# Recognition of an OmpA family protein by a helical minibinder

The target was an OmpA family protein from Betaproteobacteria, or possibly one domain of it.

Target sequence: MKQLMLYGLVCGLLLGCAGNRARTLDPAVQAAQEKAAAEKAVLEKKIETNMAIDPNFIPFQKLSPKLDDIGKGQLLRLLPRLKASKAIVVRGYCYRGDIGNAKAASQARAVEVKDFMTKAGIPENHITVRFDTGRKLHGVQLHYK

Starting binder, 67 residues: EYIIEYIIEYIKEKLYDLFMDIFMKYMEISSLEKKKKGGGDDDDDDEKLFQEYLSYKDFMKRFLSLL

The predicted pose of the binder on its target:
């Protein structure tokens, strides 16, 4: 499971940063730390790129209803604004011309975003889930005041 | 004592993510298979898949809360 391995790697790096002594005693450990730092920098760059295009649109991969690390990072950056809102519309997009079960996929994308938001402390009664399969889009659009 | 509670909650979170990743793969495969068939089954199949998603999600949350 690639994602389980990714989470374990990220957690290990966070613990290492607490030491702040640059423990590069082993070339293999140093290479792993450099790779993880590069992966984090790539992730942060992708989040910034998506937010520069539209901060309120969370892209999803065409064939997947999974909220990935990029989408989670984008949502985390939006949390102060989302927590300040009393009415949030979460609209899932999955184009019916691209895959079968597009309605289910669009709804699942929206529910995954809603679930992330409620775990982060946003009241469930502030969130309304919608879907759309007509537009050539794959992602989740947020509307809030 | 306190450390054990932290480890248990960490494990629960990772198990939930793993189980949801498996279902997300199942949804992906089902959507590709329906695309290949040309979509003879319409909103009824979509609604069934979405209800399976919701039921699986709810079951996993309840299961992990008992641990």
């Amino acid at each position: 499971m690639k994602q389980l391995m990714l989470y374990g790697l990220v957690c290990g790096l966070l613990l290492g940063c607490a030491g702040n002594r640059a423990r590069t005693l082993d070339p293999a450990v140093q290479a792993a730390q450099e790779k993880a730092a590069a992966e984090k920098a790539v992730l942060e760059k992708k989040i910034e790129t998506n937010m520069a295009i539209d901060p309120n649109f969370i892209p999803f991969q065409k064939l997947s209803p999974k909220l990935d690390d990029i989408g989670k990072g984008q949502l985390l950056r939006l949390l102060p604004r989302l927590k300040a809102s009393k009415a949030i519309v979460v609209r899932g997009y999955c184009y019916r011309g691209d895959i079968g079960n597009a309605k289910a996929a669009s709804q699942a994308r929206a529910v995954e975003v809603k679930d992330f938001m409620t775990k982060a402390g946003i009241p469930e009664n502030h969130i309304t889930v919608r879907f759309d399969t007509g537009r050539k889009l794959h992602g989740v659009q947020l509307h809030y005041k | 004592e306190y450390i054990i509670e932290y480890i248990i909650e960490y494990i629960k979170e990772k198990l939930y993510d793993l189980f949801m990743d498996i279902f997300m793969k199942y949804m992906e495969i089902s959507s590709l298979e329906k695309k290949k068939k040309g979509g003879g089954d319409d909103d009824d199949d979509d609604e069934k898949l979405f209800q399976e998603y919701l039921s699986y999600k709810d079951f996993m949350k309840r299961f992990l809360s008992l641990l």

The site comprised a target helix, Ala102 to Lys119, and two loop segments, Leu63 to Lys66 and Arg96 to Asn101. The binder's first helix lay mainly against the loops, and its second along the target helix. All structures and outcomes described here were computed, and none was measured.

Each mutant was made from the template, the best design up to that point, and compared with it. Mutated residues belong to the binder, and the partners they touched belong to the target.

## 1. K34I, F50W and K61Y

Binder Lys34 lay against Gly100 and hydrogen-bonded to Asn101, Phe50 covered Ala104, Gln107 and Val111, and Lys61 formed a salt bridge with Asp115. The mutant was far inferior by the score. It could not be placed reliably on the target. Lost polar contacts or crowding by the larger tryptophan could have been responsible.

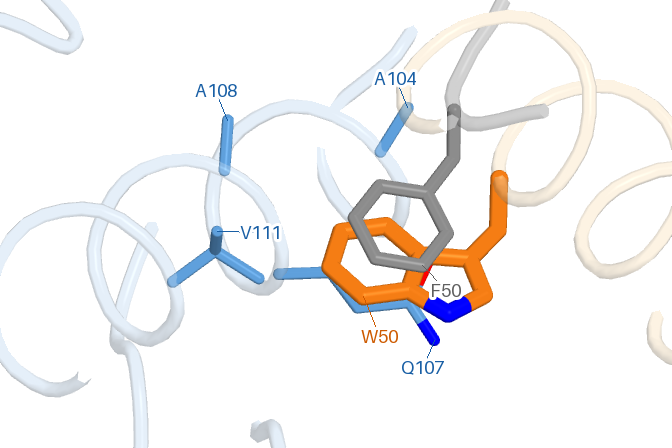
F50W beside target Ala104, Gln107, Ala108 and Val111, with the old side chain gray, the new one orange and target residues blue. In every panel, a dashed line is a polar contact in that particular model; only those that persist from model to model count as bonds in the text.

## 2. M20R, M24Q and K57R

Binder Met20 grazed Glu112, Met24 rested on Pro65, Lys66 and Glu112, and Lys57 lay over Val111 while pairing with Glu112 and Asp115. This combination came out far behind in the prediction, with no dependable binding geometry. Polar glutamine may have suited the proline ring less well than methionine, though its effect was not isolated.

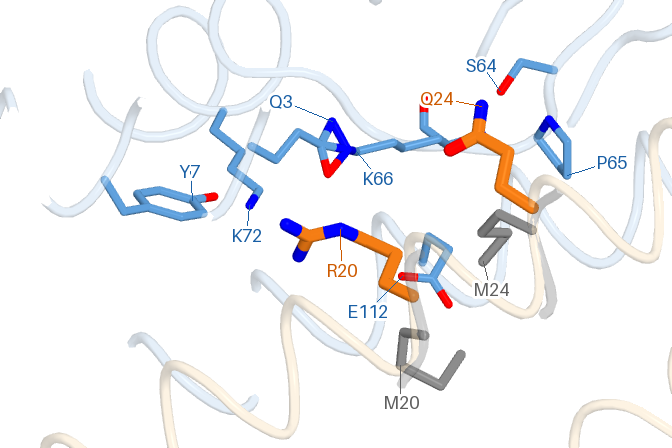
M24Q and M20R, overlaid on the template's pose, with target residues including Pro65, Lys66 and Glu112.

## 3. K34N and K35T

Both binder lysines reached the same loop: Lys34 met Gly100 and Asn101, while Lys35 touched Asp98 and Ile99 and hydrogen-bonded to the Gly97 backbone. By the score, the mutant was inferior. Its placement was uncertain, perhaps because the shorter side chains could not span the gap to the loop.

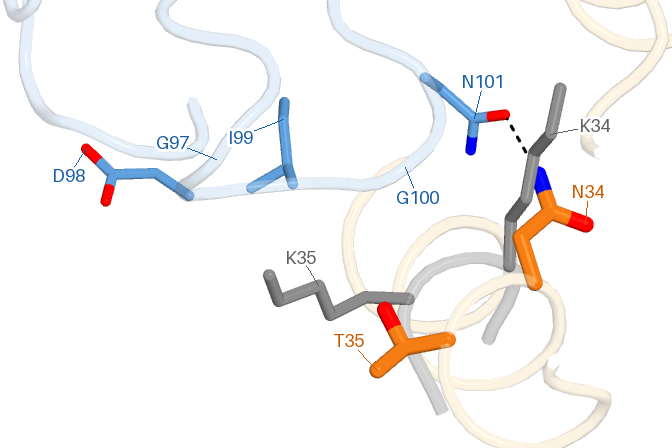
K35T and K34N beside the target loop from Gly97 to Asn101.

## 4. E28V and K57R

Binder Glu28 leaned on Leu63, and Lys57 bridged Glu112 and Asp115. The prediction put this mutant behind the template and gave it no trustworthy position. Arginine preserved the charge, so its different shape, or valine's poor fit to a helix, may have been the difficulty.

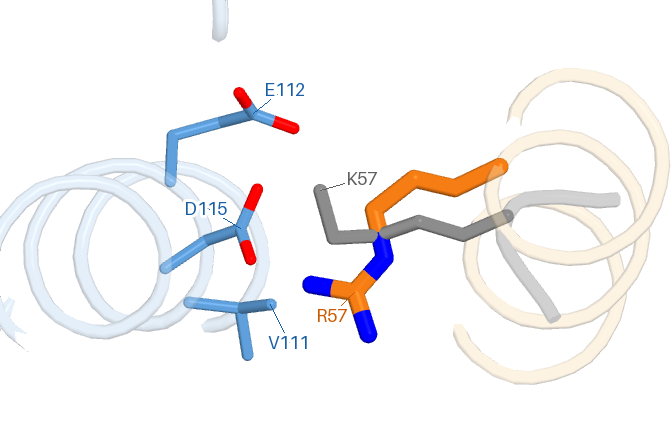
K57R with target Val111, Glu112 and Asp115.

## 5. S30N and Y53W

Binder Ser30 hydrogen-bonded to Asn101, while Tyr53 lay over Ala108 and Val111 and hydrogen-bonded to Glu112. The mutant came out about level, and the template was kept. The modelled binder had moved, however: its Trp53 met target Leu43, Asp69, Lys72, Gly73 and Leu76, and its Asn30 brushed Lys2. The tie therefore said little about tryptophan at the original site.

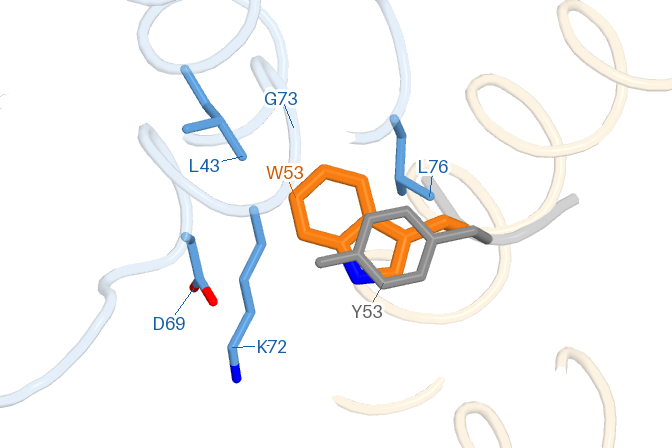
Y53W with target Leu43, Asp69, Lys72, Gly73 and Leu76, the template overlaid on the mutant's pose.

## 6. D46N, K57I and K61Y

Binder Asp46 touched Asn101 and Lys103 and hydrogen-bonded to the Ala104 backbone. Lys57 and Lys61 both paired with Asp115, and Lys57 also with Glu112. The result was much inferior by the score, and no clear arrangement emerged. Removing both positive charges opposite an acidic patch was a plausible cause, although D46N could have contributed.

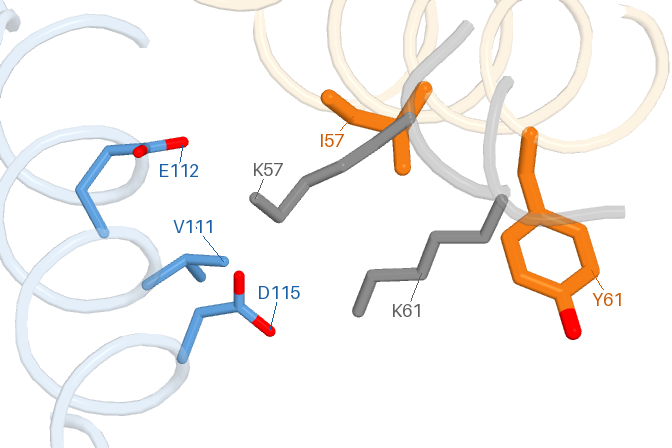
K57I and K61Y, overlaid on the template's pose, near target Val111, Glu112 and Asp115.

## 7. D17S, S30L and F50T

Binder Asp17 had no lasting partner, Ser30 bonded to Asn101, and Phe50 covered Ala104, Gln107 and Val111. In the prediction the mutant fell far behind and found no reliable seat. Leucine cannot form side-chain hydrogen bonds, and threonine was probably too small to replace an aromatic ring.

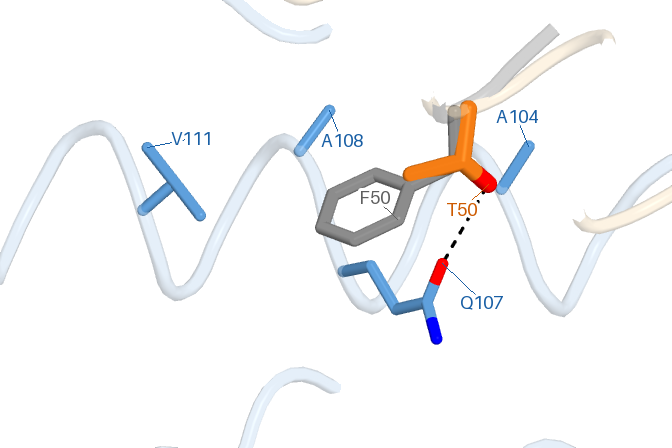
F50T facing target Ala104, Gln107, Ala108 and Val111.

## 8. E28F, S31D and K57R

Binder Glu28 touched Leu63, Ser31 sat against Ile99 and hydrogen-bonded to the Gly100 backbone, and Lys57 paired with Glu112 and Asp115. This mutant proved inferior by the score, with its position unresolved. A carboxylate so near the loop backbone may have been unwelcome, but K57R, common to mutants 2 and 4, was also suspect.

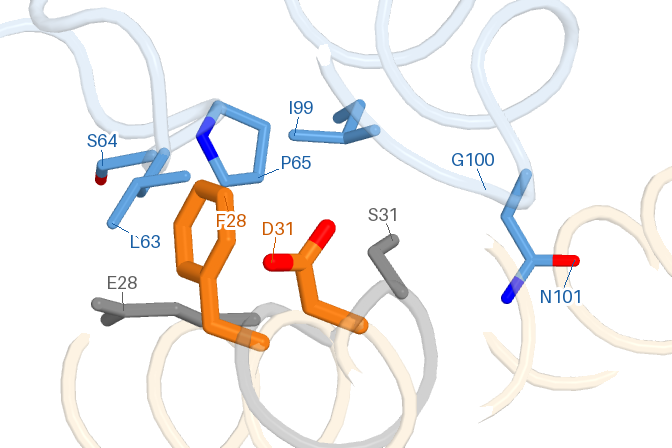
S31D and E28F, overlaid on the template's pose, with target Leu63 to Pro65 and Ile99 to Asn101.

## 9. S31A and E47D

Binder Ser31 touched Ile99 and bonded to the Gly100 backbone through both its hydroxyl and its main chain, whereas Glu47 had no steady partner. The mutant came out far ahead in the prediction and became the template.

Ala31 kept the Ile99 contact and the main-chain bond, and Asp47 gained a salt bridge to Lys103. New hydrogen bonds joined the binder's Met27 backbone to target Asn101 and binder Glu28 to target Ser64, although binder Lys34 and Lys35 lost some loop packing. Alanine may have steadied the helix while fitting close to the loop, and aspartate may have placed its charge better. Neither could be credited alone.

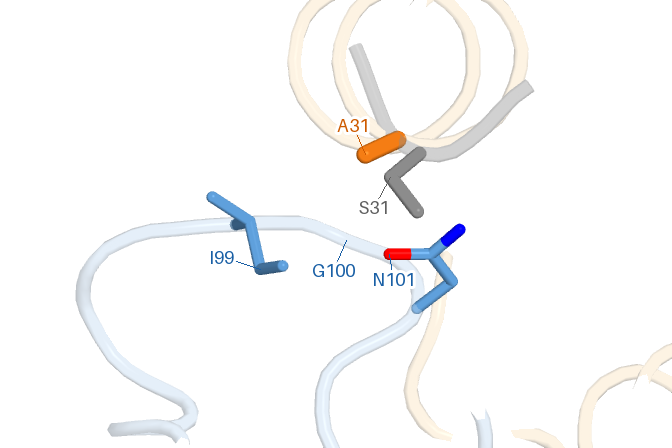
S31A against target Ile99, Gly100 and Asn101.

## 10. M27H and K35H

Binder Met27 lay among Pro65, Ala104 and Ala108, and Lys35 hydrogen-bonded to the backbone of Gly97 and Asp98. The double mutant was far inferior by the score and could not be positioned with confidence. Histidine was plausibly too polar for the first site, too short for the second, or both.

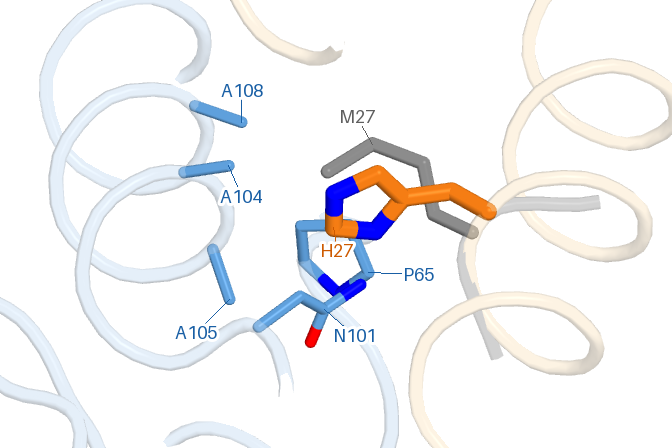
M27H, overlaid on the template's pose, among target Pro65, Asn101, Ala104, Ala105 and Ala108.

## 11. E13H, M24Y and S30D

Binder Glu13 made no persistent contact, Met24 rested on Pro65, Lys66 and Glu112, and Ser30 now only brushed Asn101. The mutant was superior by the score, and all three mutations passed into the template.

Tyr24 kept methionine's partners and added a hydrogen bond to Glu112, while Asp30 formed one to Asn101. His13 had no steady partner. Binder Lys35 and Leu54 gained packing against target Ile99 and Val111, respectively, though some contact with target Lys66 and Asp98 was lost. The gain probably came from adding polar bonds while keeping the proline covered.

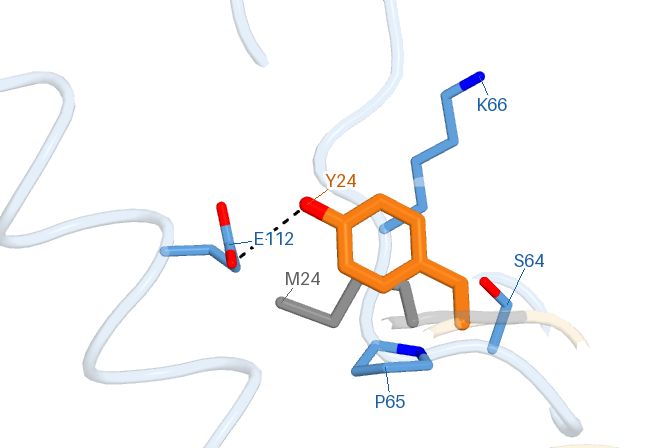
M24Y with target Ser64, Pro65, Lys66 and Glu112.

## 12. H13E, M20L and D46N

Binder His13 lacked a regular partner, Met20 grazed Glu112, and Asp46 hydrogen-bonded to the backbone of Lys103 and Ala104. The prediction placed the mutant far behind. The contacts were unchanged and did not explain this. One possibility was that charged aspartate suited the exposed backbone amides at the start of the target helix better than neutral asparagine.

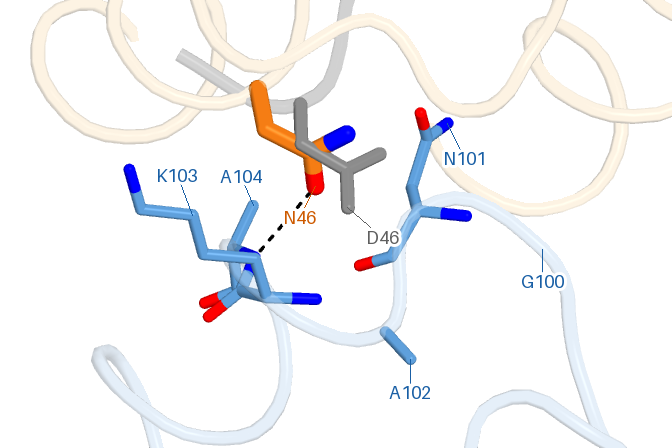
D46N beside target Gly100 to Ala104.

## 13. M20L, M27W and I29L

Binder Met20 skimmed Glu112, Met27 touched Pro65 and Ala104 and bonded through its backbone to Asn101, and Ile29 had no stable contact. By the score, this mutant was much inferior. Trp27 additionally reached Ala105 and Ala108 but lost the Asn101 bond, and neither leucine engaged the target. Binder Tyr24, Glu28 and Ala31 each lost packing, suggesting that the bulky indole had displaced the first helix.

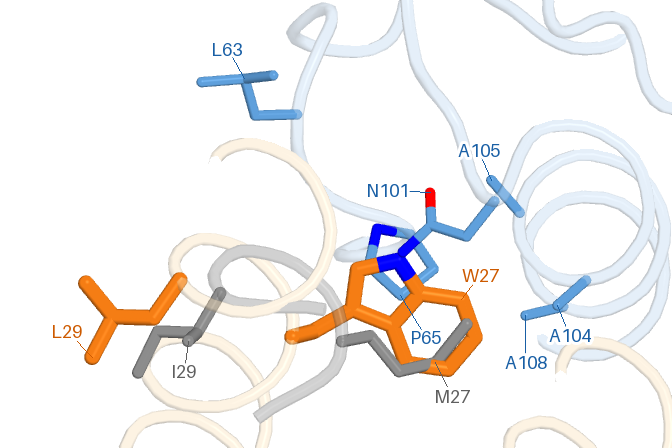
M27W and I29L with target residues including Pro65, Asn101, Ala104 and Ala108.

## 14. M20L, K34R and D46N

Binder Met20 lightly touched Glu112, Lys34 lay on Gly100, and Asp46 held the backbone of Lys103 and Ala104. The mutant came out behind in the prediction. Its pose shifted: Leu20 met Lys66 and Glu112, Arg34 bonded to Asn101, and Asn46 kept aspartate's contacts. Binder Tyr16 took over the bond to target Glu112 from binder Tyr24. The new contacts apparently did not repay that exchange or the lost charge at position 46.

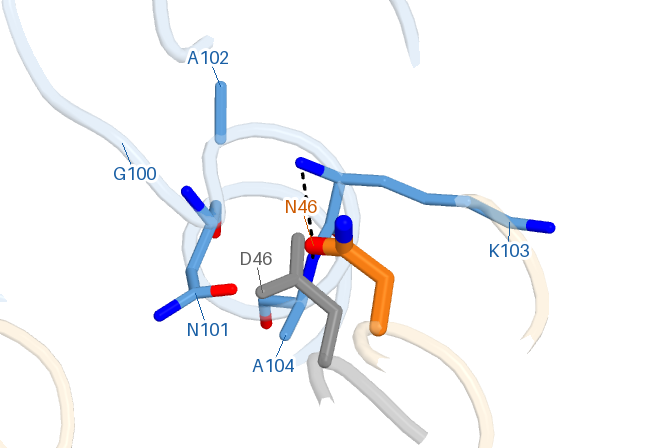
D46N with target Gly100, Asn101, Ala102, Lys103 and Ala104.

## 15. Y24M and K34R

Binder Tyr24 covered Pro65 and Lys66 and hydrogen-bonded to Glu112, while Lys34 touched Gly100. This pair was inferior by the score. Met24 retained the packing without the hydrogen bond, Arg34 met Gly100 and Asn101, and the second helix lost contacts with target Ala104 and Val111. The result fitted a useful role for the tyrosine hydroxyl, though K34R may have shared the blame.

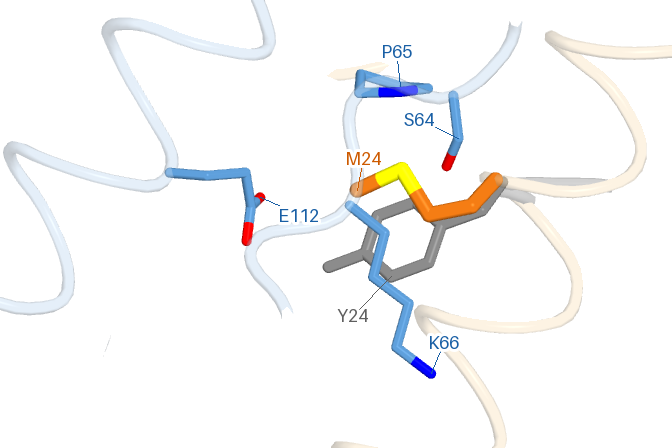
Y24M near target Ser64, Pro65, Lys66 and Glu112, the template overlaid on the mutant's pose.

## 16. M27L, L32N and L49S

Binder Met27 rested on Pro65 and Ala104, Leu32 on Leu63, and Leu49 on Asn101 and Ala104. The mutant finished far behind in the prediction, without a credible placement. Exchanging two leucines for smaller polar residues probably removed hydrophobic packing, which left the effect of M27L unknown.

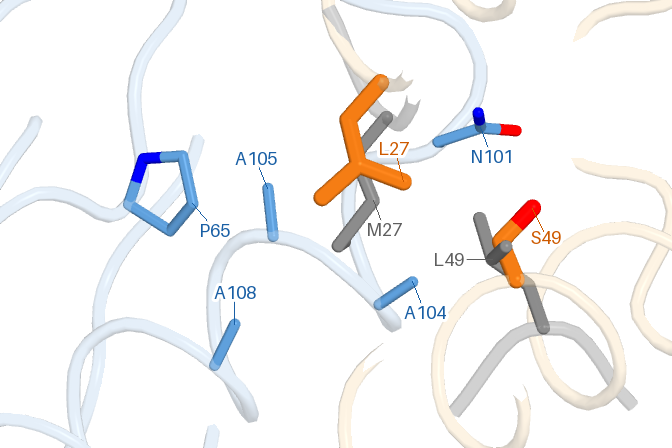
M27L and L49S with target Pro65, Asn101, Ala104, Ala105 and Ala108.

## 17. Y24M and M27W

Binder Tyr24 engaged Pro65, Lys66 and Glu112, and Met27 lay between Pro65 and Ala104. The score rated the mutant far inferior. Met24 retained only Pro65, while Trp27 spread onto Ala105 and Ala108 but again lacked the backbone bond to Asn101. Binder Leu54 and Lys57 both left target Val111. As in mutant 13, the large ring seemed to gain contacts at the expense of other residues.

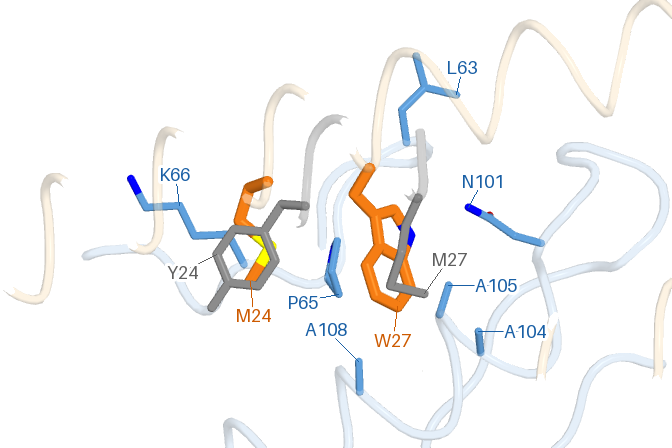
M27W and Y24M with target residues including Pro65, Lys66, Asn101 and Ala108.

## 18. L32E, D46A and D47E

Binder Leu32 touched Leu63, Asp46 bonded to the backbone of Lys103 and Ala104, and Asp47 paired with Lys103. This mutant came out far behind in the prediction. Glu32 and Ala46 scarcely reached their partners, and Glu47 made no salt bridge. Glutamate had also lacked a partner there in the starting binder, suggesting that length mattered as well as charge, although any of these losses could have been costly.

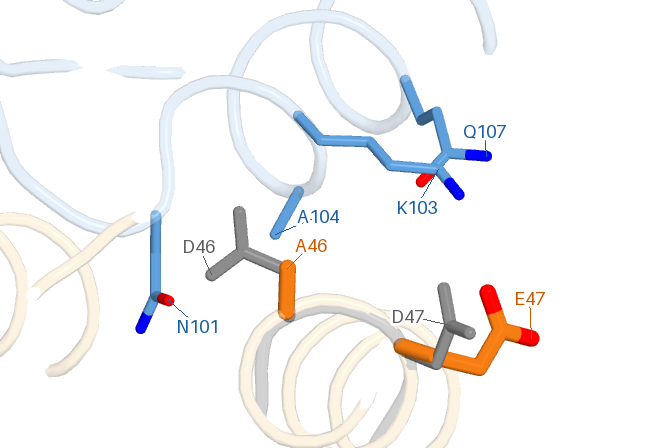
D46A and D47E near target Asn101, Lys103, Ala104 and Gln107, the template overlaid on the mutant's pose.

## The resulting design and the preferences of the site

The best design was mutant 11, carrying E13H, M24Y and S30D together with the inherited S31A and E47D. It was far superior to the starting binder by the score, and its interface was predicted with confidence.

Final sequence: EYIIEYIIEYIKHKLYDLFMDIFYKYMEIDALEKKKKGGGDDDDDDDKLFQEYLSYKDFMKRFLSLL

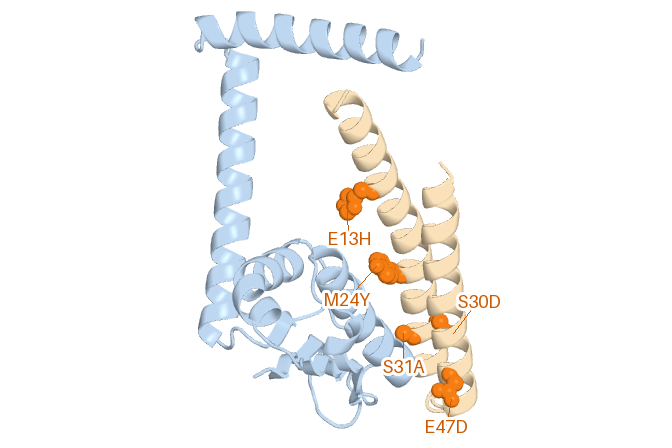
The whole final complex, with the target pale blue, the binder pale orange and side chains that differ from the start as orange spheres.

On the binder's first helix, the predictions favored tyrosine at 24 to cover target Pro65 and bond to Glu112, flexible methionine at 27, aspartate at 30 for Asn101, and small alanine at 31 against Ile99 and Gly100. Leucine at 32 and long lysines at 34 and 35 extended the contact with the loops.

On the second helix, they favored aspartates at 46 and 47 near target Lys103, hydrophobic or aromatic residues at 49, 50, 53 and 54 along Ala104, Ala108 and Val111, and lysines at 57 and 61 facing the acidic patch of Glu112 and Asp115.

Because mutations always came in groups, these preferences remained inferences. With that limit, the predictions argued against rings at binder position 27, neutral residues at 46, arginine at 34 or 57, loss of the positive charges at 57 and 61, and polar replacements at 32, 49 and 50.